A protein surface that mixes hydrophobic side chains with exposed backbone poses a double problem: a binder must cover the nonpolar groups while compensating the polar ones for the water they lose. The gliding motility protein GldC presents such a site, formed from strands and loops. None of the binders described here has been made or assayed, and all structures and outcomes are computed.

The target sequence is: MKQAEIKLNVTLDEQNIPERIDWSSTDGETSEEMPSKAMFLALWDAQYKNSLRIDLWTKDMPYDEMKRFFYETLQTLGDTFLRASGGDPMADKVIGDLRDYCAHFAEKMEVLEDEK

The starting design, a helical minibinder of 67 residues, is: SQLEADMAILILMQSQMANTRVAIAEAEPKAKSSADYRRMLPNLQESLKGEQAQYERFKQRVEAKLQ

A model of the two together, with the target as the first chain:
Amino acid sequence: MKQAEIKLNVTLDEQNIPERIDWSSTDGETSEEMPSKAMFLALWDAQYKNSLRIDLWTKDMPYDEMKRFFYETLQTLGDTFLRASGGDPMADKVIGDLRDYCAHFAEKMEVLEDEK
Amino acid sequence: SQLEADMAILILMQSQMANTRVAIAEAEPKAKSSADYRRMLPNLQESLKGEQAQYERFKQRVEAKLQ
């Protein structure tokens, strides 16, 4: 049996606003903490059948980067649901609609994405 | 410990609410002269209510463990 751990360390100012977000994961003997400017955390509580969500960003998170982060998160969540769906044809159709919306979001918000 | 992890989660939920309160405070004066901010302000307030409800539910679960 293998185990993996992810540690999130959020440094807050005196008003509880995030100054820094650092993360690390165990991968053998040592792990180096890496900086991040934003995090979206969603955990499904198996007992109560609801979501625990913690979405944070640091004071120096630029709005243009937040737009890209949101856009990429939506696309990735759609892909994850398709993989979890076990080939359900309805999931394919519904996630197709989500991808269409993501393209619309990117256009309206002028999200710059390098496809090359 | 699990209690330490639970307390850290509560602190981060408070940070999430603080972010929303800052956004509300920034939007309030702009809503006086901007229809966009006037529309956005109720949405921010509703978000804060949801964050507060999440916090209270989780806090009650933590308190129940301490009995």
């Amino acid at each position: 049996m293998k185990q993996a751990e992810i540690k999130l360390n959020v440094t807050l100012d005196e008003q509880n606003i995030p100054e820094r977000i650092d993360w690390s994961s165990t991968d053998g003997e040592t792990s180096e903490e890496m900086p991040s400017k934003a995090m979206f955390l969603a955990l499904w509580d198996a007992q109560y059948k609801n979501s625990l969500r913690i979405d944070l960003w640091t004071k120096d998170m630029p709005y243009d980067e937040m737009k890209r982060f949101f856009y990429e998160t939506l696309q990735t969540l759609g892909d994850t649901f398709l993989r979890a769906s076990g080939g359900d044809p309805m999931a394919d159709k519904v996630i197709g609609d989500l991808r269409d919306y993501c393209a619309h979001f990117a256009e309206k918000m002028e999200v710059l994405e390098d496809e090359k | 410990s699990q209690l330490e992890a639970d307390m850290a989660i509560l602190i981060l939920m408070q940070s999430q609410m603080a972010n929303t309160r800052v956004a509300i405070a920034e939007a309030e004066p702009k809503a006086k002269s901007s229809a966009d901010y006037r529309r956005m302000l109720p949405n921010l307030q509703e978000s804060l209510k949801g964050e507060q409800a999440q916090y209270e539910r989780f806090k009650q679960r933590v308190e129940a463990k301490l009995q």

In the starting model, binder helix 1 lays L12 against target V10, I54 and L56, while binder Q16 hydrogen-bonds to the backbone of target R53 and D55. From helix 2, Q54 also bonds to the target R53 backbone, and R61 forms a salt bridge with target D45. Each binder mutant is compared with its parent, the best design up to that point.

The mutant I9L/S15N/N19V/R61F is predicted to bind much more weakly. In the parent, S15 bonds to the backbone of target N16, N19 rests on target W57, and R61 pairs with target D45. Phenylalanine cannot keep that salt bridge, but the mutant has no reliably modelled binding position, and the blame cannot be assigned to one mutation.

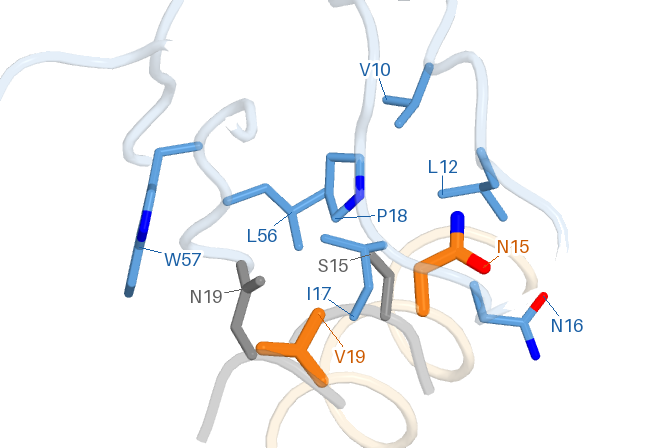
Binder mutations S15N and N19V are shown near target L12, N16 and W57, with old side chains gray, new ones orange and target residues blue. Here and below, any dashes link polar atoms that lie close in one sampled model; the discussion ignores those that don't recur across predictions.

Q16Y/A18L/V22L/F58M is expected to hurt binding. Y16 lies against target R53, I54 and D55 and hydrogen-bonds to D55, but lacks glutamine's backbone bonds. L18 keeps alanine's contact with target N16, whereas L22 and M58 lose touch with target I17 and L52, respectively. These losses plausibly outweigh a new contact between binder R57 and target Y48.

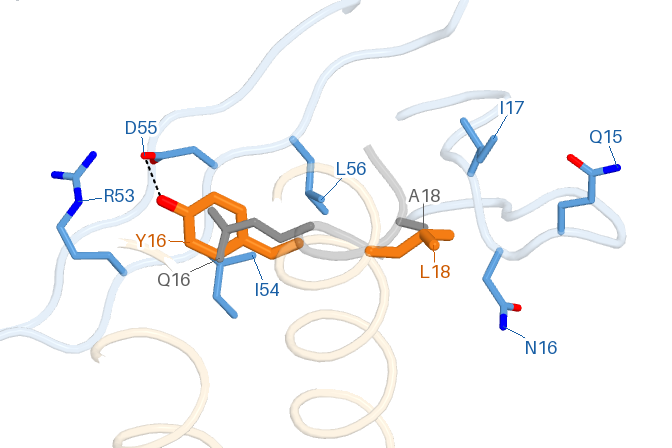
Q16Y and A18L are shown with target N16, R53, I54 and D55.

Y37W leaves predicted binding essentially unchanged. Neither aromatic residue at this helix 2 position has a lasting target contact, and added packing between binder Q54 and target R53 brings no evident benefit. The parent is retained.

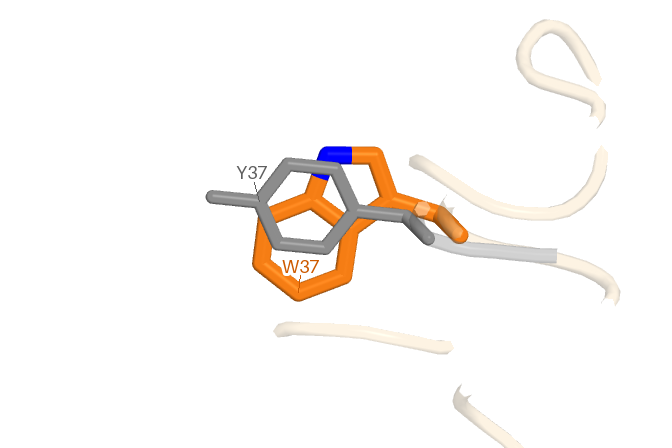
Y37W is shown, with no target residue near enough to draw.

With S15L/Q16E, predicted binding is far weaker, and the binder cannot be placed with confidence. Leucine adds bulk where serine meets target L12 and N16. Glutamate lacks the amide hydrogens that glutamine can donate to the target backbone, and introduces a charge. Either change could be responsible.

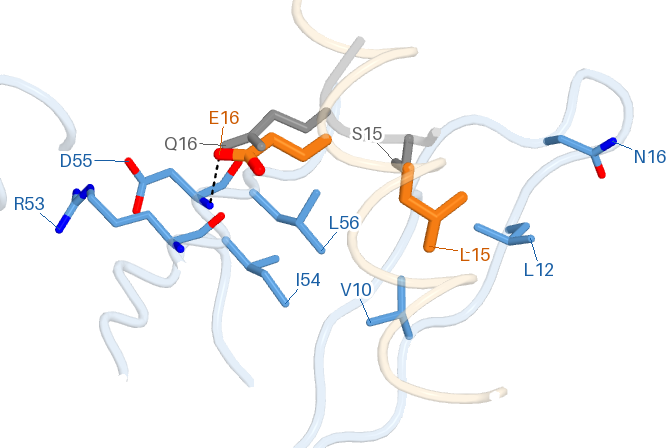
S15L and Q16E are shown among target L12, N16, R53 and D55.

I9Y/L12F is a poorer predicted binder. Where I9 only grazes target L52 and I54, tyrosine packs against both and bonds to the target R53 backbone. However, F12 lacks leucine's contact with target L56, binder M13 leaves target L52, and binder Q16 and Q54 lose their own bonds to target R53. The larger rings may disturb the fit of their neighbours.

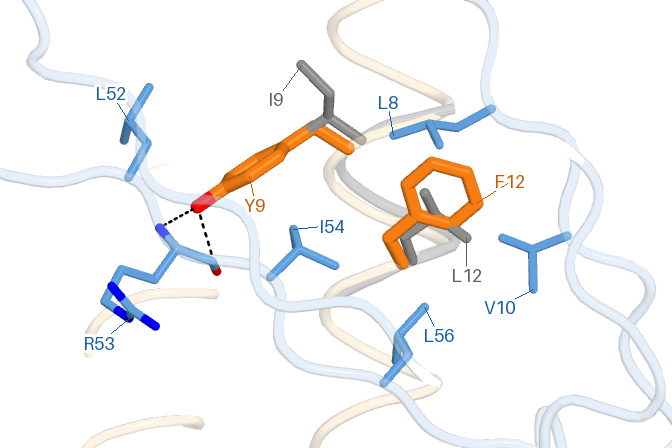
I9Y and L12F are shown with target V10, L52, R53, I54 and L56.

I11F/F58L is predicted to bind more weakly. F11 turns a marginal contact with target L12 into fuller packing, but binder positions 58 and 13 both lose hold of target L52. Uncovering that leucine may cost more than the new contact returns.

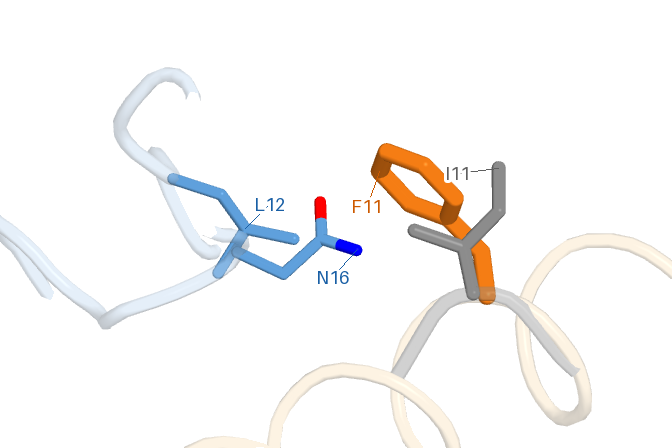
I11F is shown beside target L12 and N16.

M40V is expected to help binding, and this mutant becomes the parent. Neither side chain at this helix 2 position steadily touches the target. Elsewhere, binder I9 gains packing against target I54, while binder L12 loses target L56. A small repositioning of the helices is conceivable, but the contacts do not explain the gain.

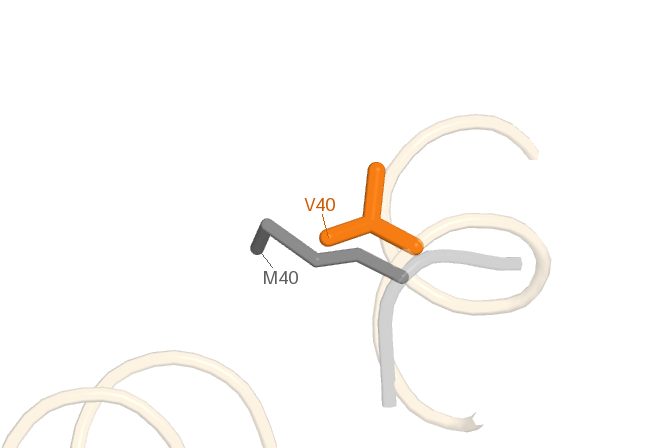
M40V is shown, with no target residue within drawing distance.

M13L makes little difference to predicted binding and is not kept. Methionine at this helix 1 position contacts target L52, and leucine reaches target I54 as well. Either hydrophobic side chain appears adequate.

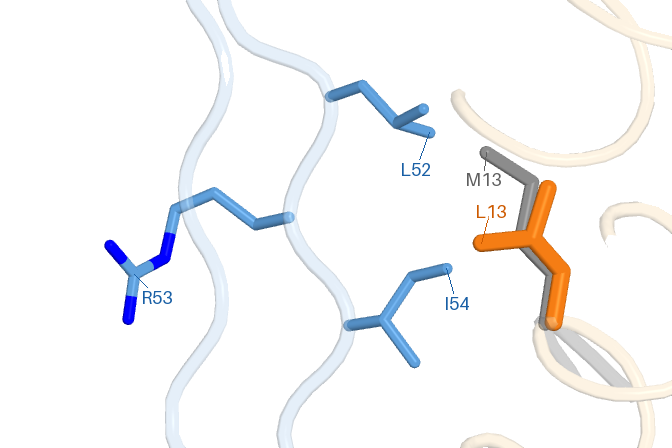
M13L is shown with target L52, R53 and I54.

Q16K/V22I is a much poorer predicted binder. K16 keeps the bond to the target R53 backbone but loses both the bond to target D55 and the packing against target I54. Binder I9, M13 and Q54 also lose contacts, although I22 settles against target I17 and binder L12 regains target L56. Lysine probably cannot reproduce the bridging geometry of glutamine's amide, though its effect is not isolated.

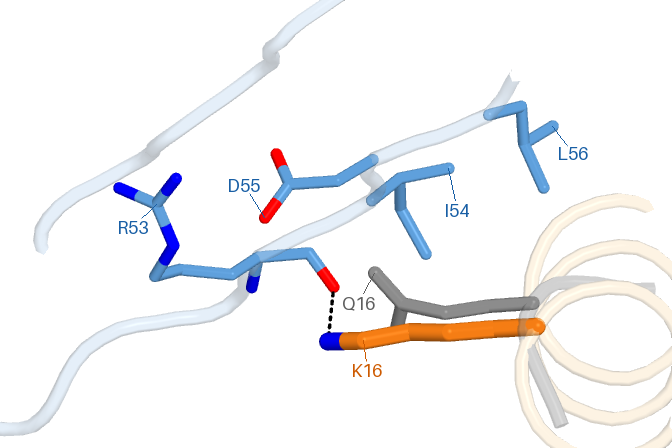
Q16K is shown alongside target R53, I54, D55 and L56.

S15N alone makes predicted binding far weaker, leaving no dependable model of the complex. The parent's serine sits against target L12 and bonds to the backbone of target N16. Since asparagine is also polar, its greater size is the likely difficulty. This mutation could by itself account for the result of I9L/S15N/N19V/R61F.

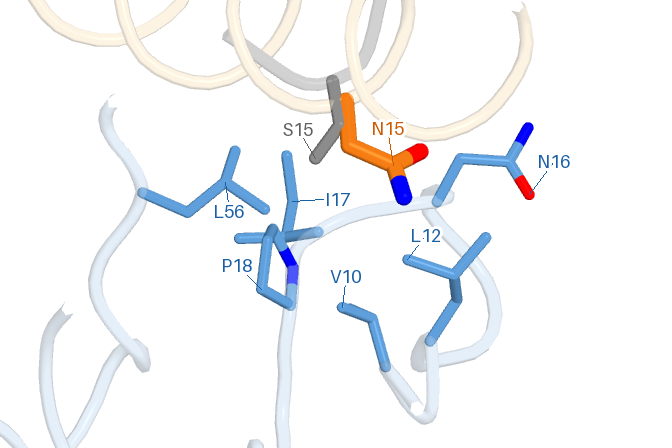
S15N is shown amid target L12, N16, I17 and P18.

I11L/E63I is predicted to bind more tightly, and both mutations are carried forward. L11 packs against target L12, which isoleucine only brushes, while position 63 on helix 2 has no stable target contact before or after. The added packing is the more direct explanation, but an indirect contribution from I63 cannot be excluded.

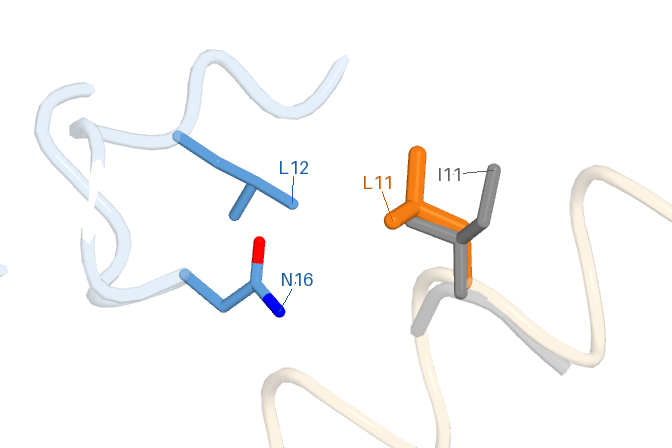
I11L is shown next to target L12 and N16.

S15W/R61N is expected to hurt binding severely, and no trustworthy arrangement of the complex emerges. Tryptophan puts a large ring in serine's place beside target L12 and N16, consistent with crowding there. N61 also gives up the charge and reach with which arginine engages target D45 and Y48, so both mutations may contribute.

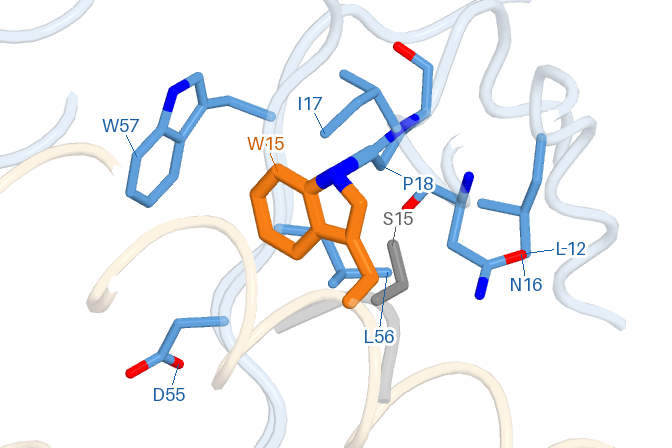
S15W is shown with target L12, N16, P18 and W57.

N19L/F58Y is a better predicted binder and becomes the parent. N19, which by this stage bonds to the backbone of target W57, gives way to a leucine that contacts target I17, P18, L56 and W57. Y58 preserves the contact with target L52, and binder L12 recovers target L56. Broader nonpolar burial may repay the lost hydrogen bond, although the two mutations are not separated.

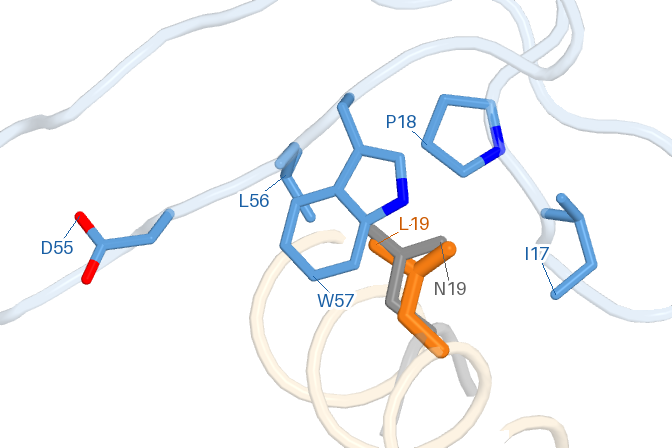
N19L is shown among target I17, P18, L56 and W57.

For S15A/L19N/E26R/A35K, predicted binding is stronger, and all four mutations are adopted. A15 gives up serine's hydrogen bond but packs against target P18 as well as target L12. The restored N19 bonds to the target W57 backbone and touches target P18, while R26 and K35 make no persistent target contact. Binder A18 and V22 gain target I17 and binder I9 gains target L52, whereas binder L12 loses target L56 and Y58 loses target L52. Alanine may let helix 1 sit closer to the target loop, but the combined result does not establish that asparagine outperforms leucine at position 19.

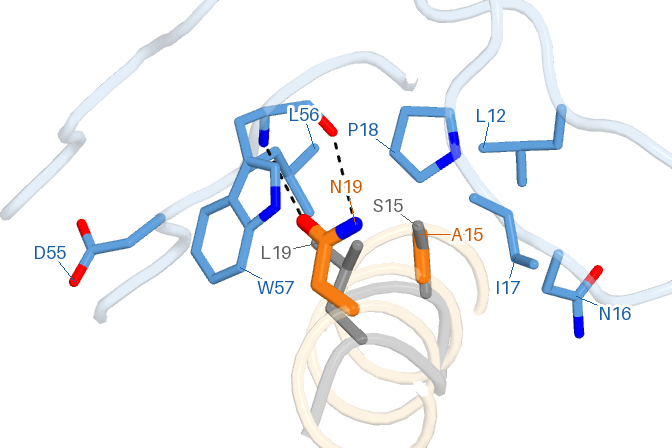
S15A and L19N are shown with target L12, I17, P18 and W57.

S47A/E51D/Q52E/Y58F is predicted to bind about as well as the parent, which stays in place. The first three positions, all on helix 2, have no steady hold on the target in either form. F58 regains target L52 as binder I9 loses it, an exchange that may balance out.

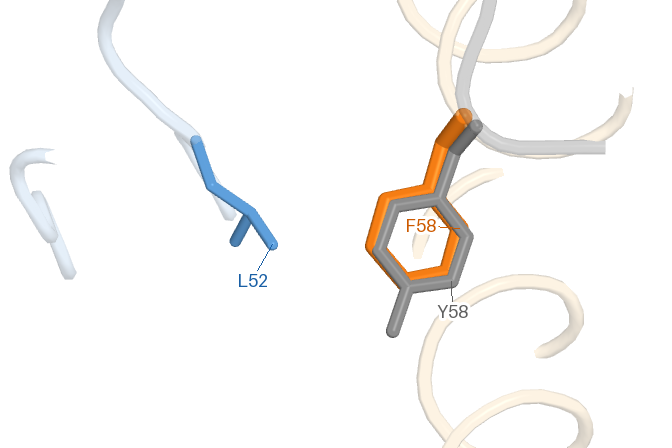
Y58F is shown beside target L52.

S34N/N43R/A53K/R57Q has no appreciable effect on predicted binding and is not adopted. Position 34 lies in a binder loop and the others on helix 2. None maintains a target contact before or after mutation, which fits the neutral outcome.

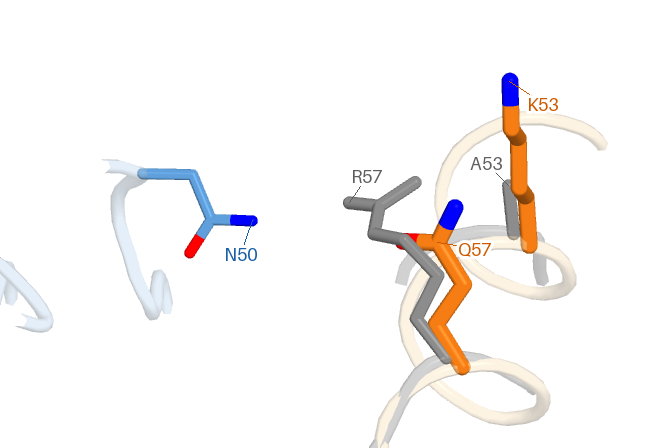
A53K and R57Q are shown near target N50.

The best design overall is therefore the starting binder with I11L/S15A/E26R/A35K/M40V/F58Y/E63I. Its interface is modelled with confidence, and its predicted binding is much stronger than that of the start.

Its sequence is: SQLEADMAILLLMQAQMANTRVAIARAEPKAKSSKDYRRVLPNLQESLKGEQAQYERYKQRVIAKLQ

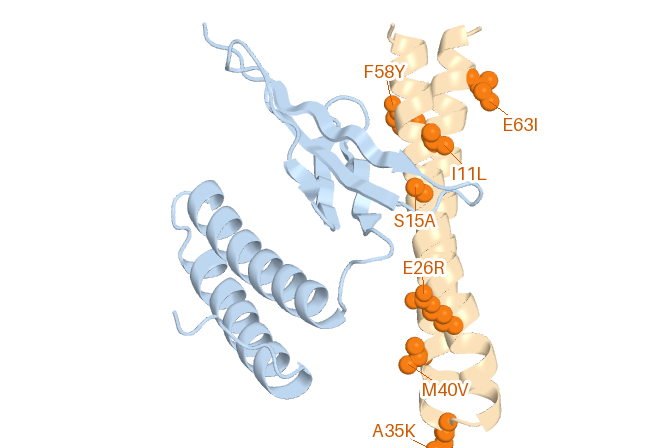
The whole final complex is shown with the target pale blue, the binder pale orange and side chains that differ from the start as orange spheres.

The predictions favor a binder whose first helix combines aliphatic packing with hydrogen bonds to the target backbone. Binder I9, L11 and L12 cover target V10, L12, L52 and I54, while binder A18 and V22 meet target I17. Position 15 appears to need a small residue, alanine or serine. Glutamine is favored at position 16, where it bridges the backbone of target R53 and D55. Position 19 accommodates either asparagine, which bonds to target W57, or leucine, which packs more widely. On helix 2, Q54 supplies a further bond to the target R53 backbone, and R61 engages target D45 and Y48.

The clearest change to avoid is added bulk at binder position 15. Mutants that replace Q16 or R61, put aromatic rings at positions 9, 11 or 12, or remove the ring at position 58 are also poorer predicted binders, although each of those changes occurs only in combination with others.